Scientist: The target is the PTS system cellobiose-specific IIA component from Bacillota.

Target sequence: MKDLELISFQIISAVGSARSLYIEAIQEAKNKNFKRAKSLVEEGSSQFIEGHRAHTKLIQEEANINDISINLLLVHAEDQLMSVDTFKIIAEEFIEIYEKLDYKEIL

Starting minibinder: SKAEELAEELFDLVLQDASLGEQADDLIASKAAAGEPFTQADVERLAYLHKKSRKLDKQAMKLLAKVVKQAQEDKEEAEEEGANN

The two are predicted to dock like this:
């Protein structure tokens, strides 16, 4: 069904955007641009939340899907939701780690 | 510092994992753009990418725990050395 396909692509797109933002946040944290890094995590999390909302709507609307192509899209979307959640955690921790390592700012 | 070396290893894993996600996204997008059905080979490729990504996720989370611990130790060691001077 085309609506399920569209929602699955919306999930994939949103979490892919979040992934890119989390990667950029890590790069900014390594360069000690902590305010920018935190802003990128916030933007990434906003995209991640939108992906999660679309996923919840999909689950609520479709309990039994027999189209293999739509099932594969859904499986991939769910895989990316789990994977990008890991990226979010790592980006958040990188900011804290690099703040701790910037010790010369603490006298 | 030791924590920075571990963090660089972690970031390398994160980049590898991101590349797997991009390859999977590209596979799906290319089939949609061509209007082509998924073949058995596509299913197997996607399953491989997902499985490898889950393995890298686990490795990255384990390494993250080590980085967090090492960063705390490095900070405490630096504070002790400053206090001794």
């Amino acid at each position: 069904m085309k609506d399920l396909e569209l929602i699955s692509f919306q999930i994939i797109s949103a979490v892919g955007s979040a992934r890119s933002l989390y990667i950029e946040a890590i790069q900014e944290a390594k360069n000690k641009n902590f305010k920018r890094a935190k802003s990128l995590v916030e933007e990434g999390s906003s995209q991640f939340i939108e992906g999660h909302r679309a996923h919840t709507k999909l689950i609520q609307e479709e309990a039994n899907i027999n189209d293999i192509s739509i099932n594969l899209l859904l499986v991939h979307a769910e895989d990316q939701l789990m994977s990008v959640d890991t990226f979010k955690i790592i980006a958040e921790e990188f900011i804290e780690i690099y703040e701790k390592l910037d010790y010369k700012e603490i006298l | 510092s030791k924590a920075e070396e571990l963090a660089e290893e972690l970031f390398d894993l994160v980049l590898q994992d991101a590349s797997l996600g991009e390859q999977a996204d590209d596979l799906i997008a290319s089939k949609a753009a061509a209007g082509e059905p998924f073949t058995q080979a596509d299913v197997e490729r996607l399953a491989y990418l997902h499985k490898k990504s889950r393995k890298l996720d686990k490795q990255a989370m384990k390494l993250l725990a080590k980085v967090v611990k090492q960063a705390q130790e490095d900070k405490e060691e630096a504070e002790e050395e400053g206090a001794n001077n």

Colleague: Every structure and outcome here reflects a computed prediction of the interface rather than a laboratory measurement.

Scientist: The first candidate is F11L+K75E. Binder F11 rests against target I23, I26, Q27 and K30, and binder K75 against target K100. Does the pair gain affinity?

Colleague: No, predicted affinity is about unchanged, so the start remains the running best. L11 keeps only target I26 and K30, while E75 forms a salt bridge with target K100 and touches K104. The charge pairing may offset the lost packing.

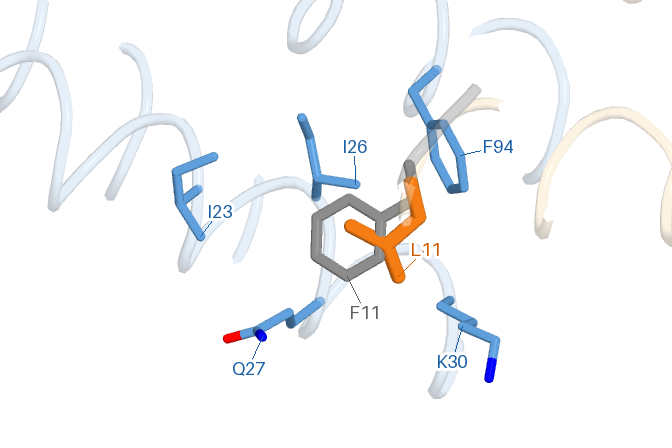
F11L is shown with target I23, I26, Q27 and K30, the old side chain gray, the new one orange and target residues blue. Dashes in these pictures mark polar contacts in a single prediction; the text goes by what most predictions agree on, which may be fewer bonds.

Scientist: In F38Y+L46I, the binder's loop residue F38 starts against target S69 and L72, and its L46 against target L72 and H76. Is this a downgrade?

Colleague: No, it is predicted to be a lateral move, and is not kept. Y38 holds the same partners, while I46 loses target H76, apparently at little cost.

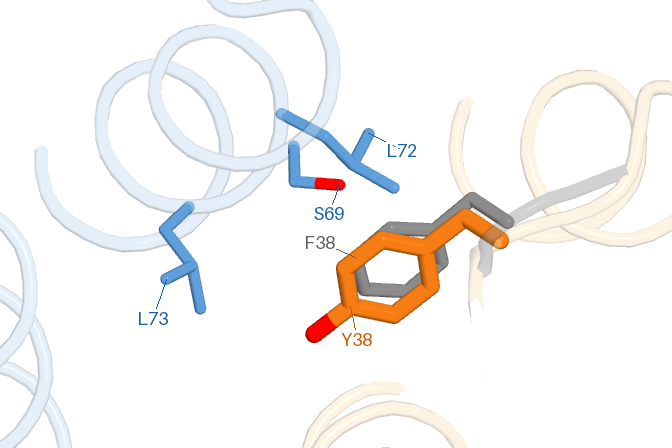
F38Y is shown with target S69, L72 and L73.

Scientist: Take F38Y alone, at that same spot beside target S69 and L72. Describe the change in predicted affinity.

Colleague: Predicted affinity holds steady, and the running best stands. Tyrosine retains the ring and both contacts, and its hydroxyl seems to add little.

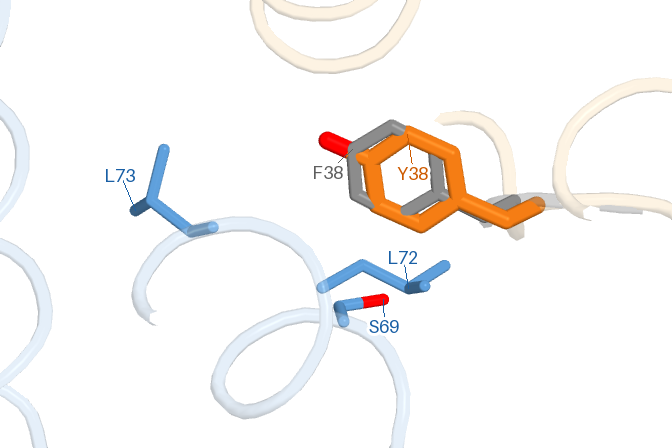
Target S69, L72 and L73 are drawn around F38Y.

Scientist: Binder D17, in the first helix, lies against target F87. Is D17S a gain-of-affinity substitution?

Colleague: Yes, predicted affinity improves, and D17S joins the running best. Serine still touches F87, while binder D57 gains packing with target S83, and binder M61 with target I90. Burying a carboxylate beside an aromatic ring is costly, so a small neutral residue probably fits more easily.

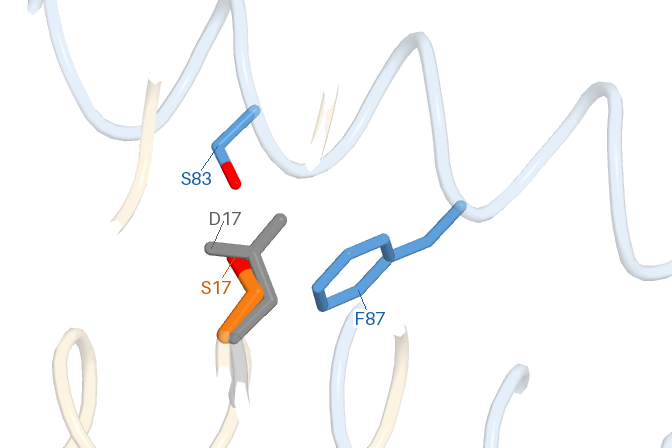
D17S is shown with target S83 and F87.

Scientist: F38Q replaces the binder ring that meets target S69 and L72. Should it count as a downgrade?

Colleague: No, the prediction is essentially level, and F38 stays. Glutamine keeps target L72 but loses S69, while binder I28 picks up L72, which may compensate.

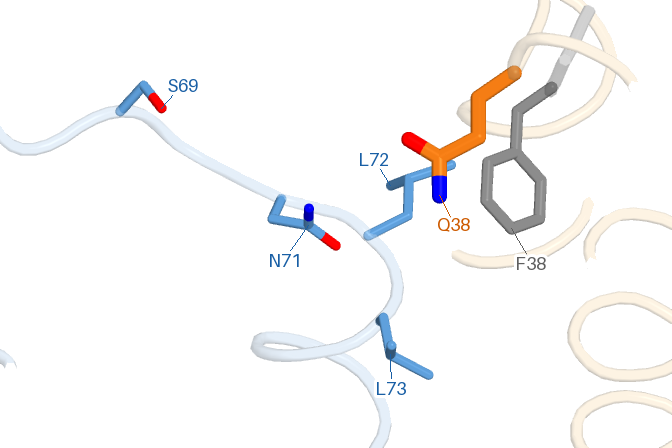
F38Q appears with target S69, N71, L72 and L73.

Scientist: In the binder's second helix, H50 contacts target V75, H76 and D79, hydrogen-bonding to H76, and binder D57 hydrogen-bonds to target S83. How does H50R+D57H change predicted affinity?

Colleague: Predicted affinity falls sharply, and neither is kept. R50 makes a salt bridge with target D79 but gives up V75 and H76. H57 shifts to target T86 and F87, and binder S17 loses F87. The larger side chains may disrupt a close fit, though neither can be blamed individually.

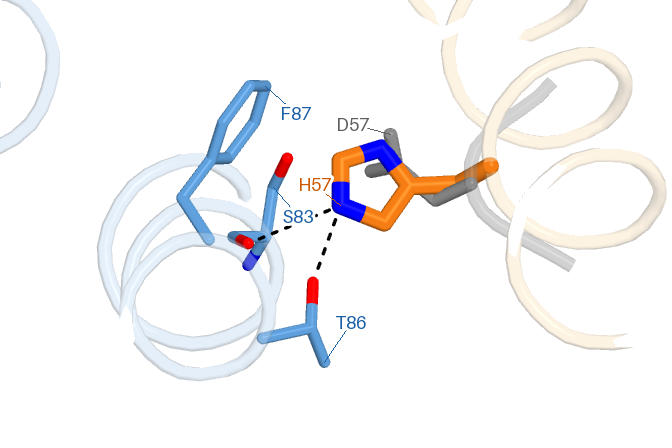
D57H is shown with target S83, T86 and F87.

Scientist: Binder E8 forms a salt bridge with target K30. Does E8D gain affinity?

Colleague: No, modelled affinity is about the same, so E8 remains. The bridge survives, suggesting that the flexible lysine accommodates a shorter acid.

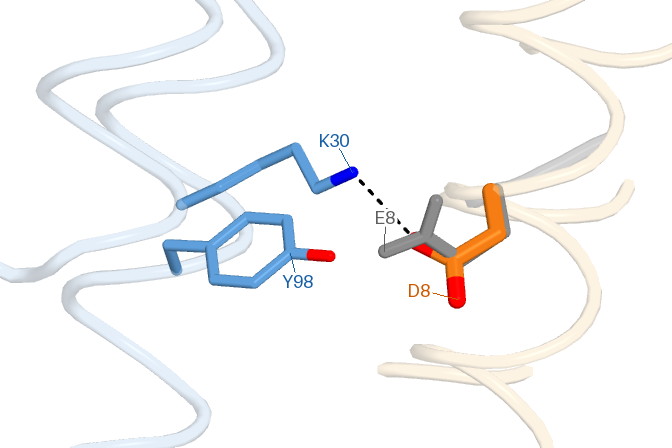
E8D appears with target K30 and Y98.

Scientist: Binder D25 has a salt bridge to target R19 and a hydrogen bond to target H76. Is D25L a downgrade from the running best?

Colleague: Yes, a predicted downgrade, so D25 stays. Leucine touches target I12 but can make neither polar interaction. The hydrophobic contact apparently does not repay that loss.

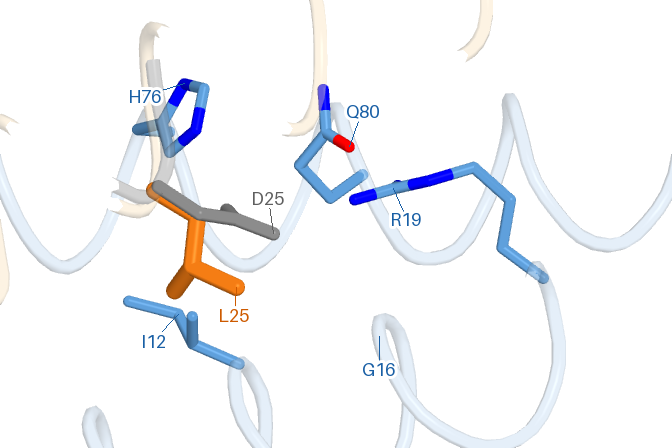
D25L is shown with target I12, R19, H76 and Q80.

Scientist: Binder S17 sits against target F87, while binder G21 only grazes target R19, H76 and Q80. Describe the effect of S17A+G21N.

Colleague: Predicted affinity falls, and the pair is dropped. A17 hardly reaches F87. N21 meets target R19 and hydrogen-bonds to target Q80 and S83, but binder L15 and A18 both lose target I23. The added bulk might displace the helix, although the two substitutions are not separated.

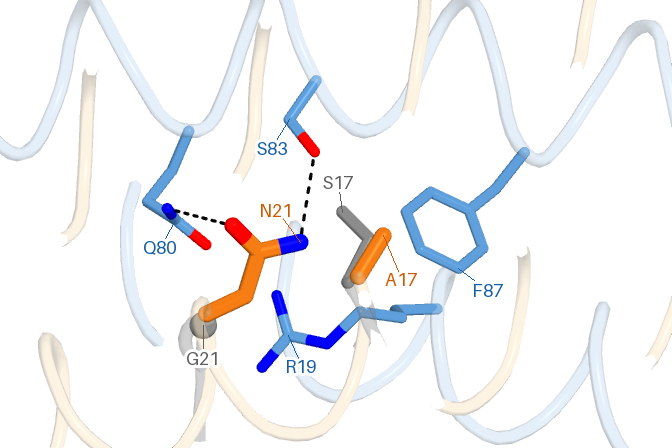
G21N and S17A appear with target R19, Q80, S83 and F87.

Scientist: Binder A3 touches target L101, and binder F38 touches target S69 and L72. Does A3L+F38M increase affinity?

Colleague: No, it reduces predicted affinity and is set aside. L3 keeps L101, M38 keeps only L72, and binder V67 loses target I97. Since glutamine is tolerated at 38, losing the ring is not a sufficient explanation, and the cause is unclear.

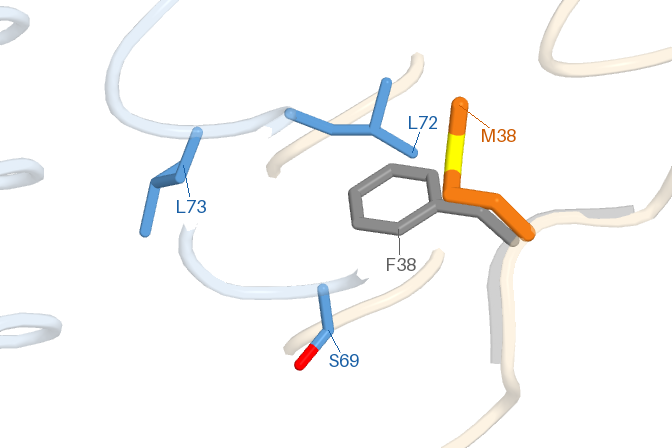
F38M is shown with target S69, L72 and L73.

Scientist: Binder Q72 hydrogen-bonds to target K100. Would Q72A be a downgrade?

Colleague: No, it is a sideways step in the prediction, and Q72 is retained. Alanine has no lasting target contact, so the bond seems dispensable, perhaps because water competes for it.

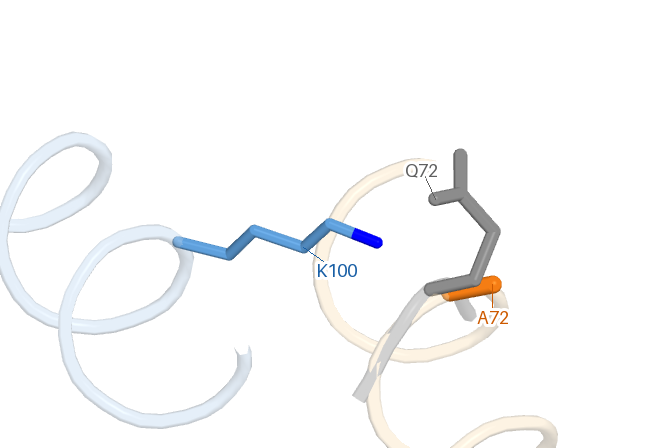
Q72A is shown with target K100.

Scientist: Binder L15 leans on target I23, and binder D57 touches and hydrogen-bonds to target S83. What does L15I+D57Q do to predicted affinity?

Colleague: Predicted affinity drops, so neither carries forward. I15 keeps I23, and Q57 keeps S83, adding a bond to its backbone and contact with target T86. However, binder L10, F11 and H50 lose target I90, I23 and V75, respectively. That lost packing may outweigh the local gains.

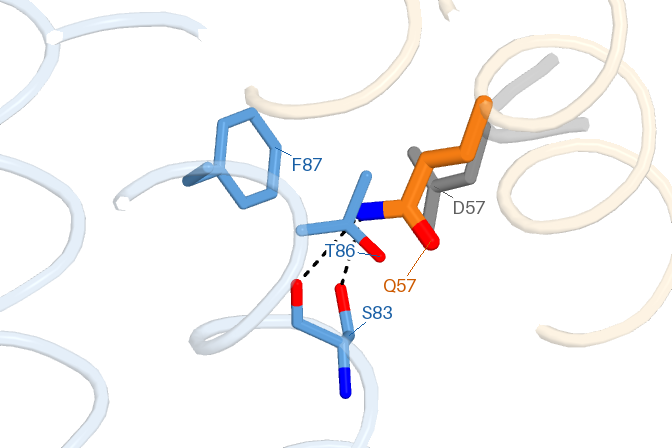
D57Q appears with target S83, T86 and F87.

Scientist: Binder A24 just brushes target H76, and binder F38 lies against target S69 and L72. Is A24G+F38Y a gain in affinity?

Colleague: Yes, predicted affinity improves, and both enter the running best. Their own contacts are unchanged, but binder D25 gains a backbone hydrogen bond with target H76. Glycine may let the helix settle closer. F38Y alone is neutral on the starting design, which hints at A24G, but no candidate isolates it.

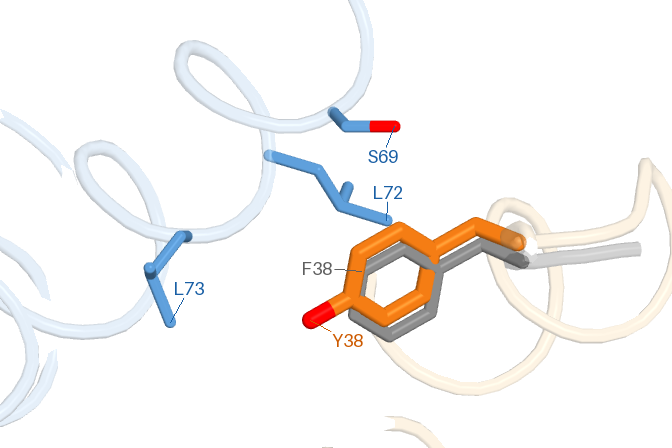
F38Y appears beside target S69, L72 and L73.

Scientist: F11M alters the binder residue covering target I23, I26, Q27 and K30. Should we consider it a downgrade?

Colleague: Yes, it is modelled as a downgrade, and F11 stays. Methionine holds only I26 and Q27, so the ring probably fills this patch better. Leucine also sheds contacts here without an overall penalty, but it comes with K75E, which may mask a cost.

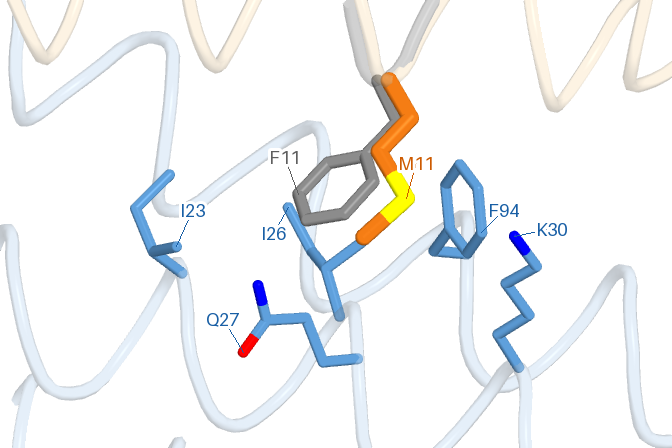
F11M is shown with target I23, I26, Q27 and K30.

Scientist: Binder I28 nestles against target F9, L73 and H76. Describe the change in predicted affinity from I28L.

Colleague: Predicted affinity rises, and I28L is carried forward. Leucine keeps those partners and adds target L72. It has the same size as isoleucine but branches farther from the backbone, which likely suits both this hydrophobic patch and the binder's helix.

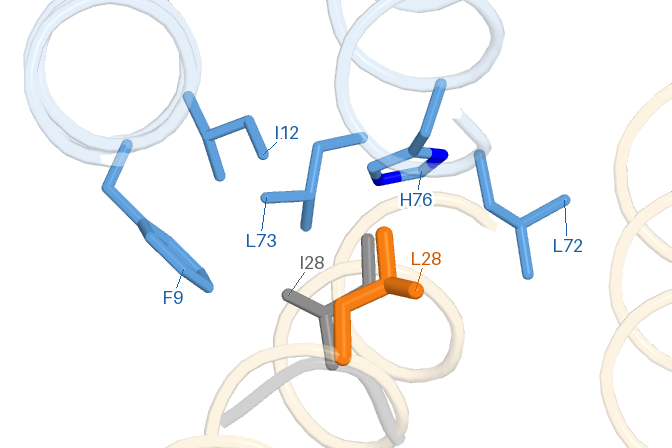
I28L appears with target F9, L72, L73 and H76.

Scientist: Binder K55 has no persistent contact with the target. Is K55Q a gain-of-affinity substitution?

Colleague: No, predicted affinity is essentially unchanged, and K55 remains. Glutamine does not engage the target either, which probably explains the result.

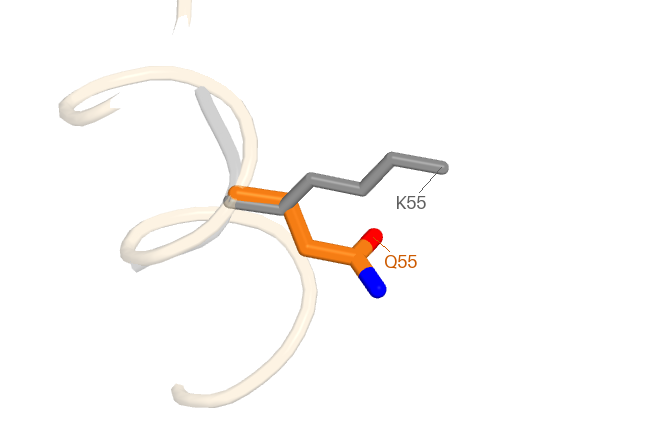
K55Q is shown with no target residue near enough to draw.

Scientist: Which design is best overall?

Colleague: The one carrying D17S+A24G+I28L+F38Y, which is predicted to be far better than the start and has a confidently modelled interface.

Its sequence is: SKAEELAEELFDLVLQSASLGEQGDDLLASKAAAGEPYTQADVERLAYLHKKSRKLDKQAMKLLAKVVKQAQEDKEEAEEEGANN

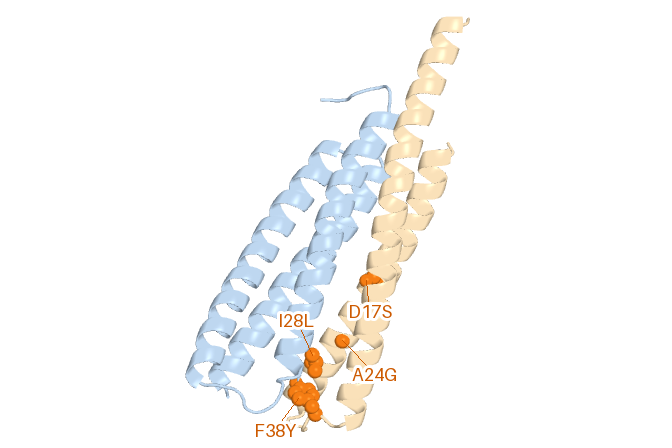
The whole final complex is shown with the target pale blue, the binder pale orange and side chains that differ from the start as orange spheres.

Scientist: What does this target want from a binder?

Colleague: The predictions favor hydrophobic packing along the target's helices. That means phenylalanine at binder 11 against target I23 and I26, and leucine at binder 28 against target F9, L72 and L73. Binder L10, V14, M61 and L64 cover the patch around target F87 and I90, though no candidate varies them.

They also favor an acid at binder 25 for target R19 and H76, a small neutral serine at binder 17 beside target F87, and glycine at 24 together with tyrosine at 38. Binder H50 and D57, facing target H76 and S83, seem best retained, although that evidence comes from paired substitutions. Binder positions 8, 55 and 72 tolerate the changes tried.

The predictions argue against placing an acid beside target F87 or trading the salt bridge to target R19 for a hydrophobic contact. More tentatively, they disfavor extra bulk at binder 21, 50 and 57, where new polar bonds come with lost packing elsewhere.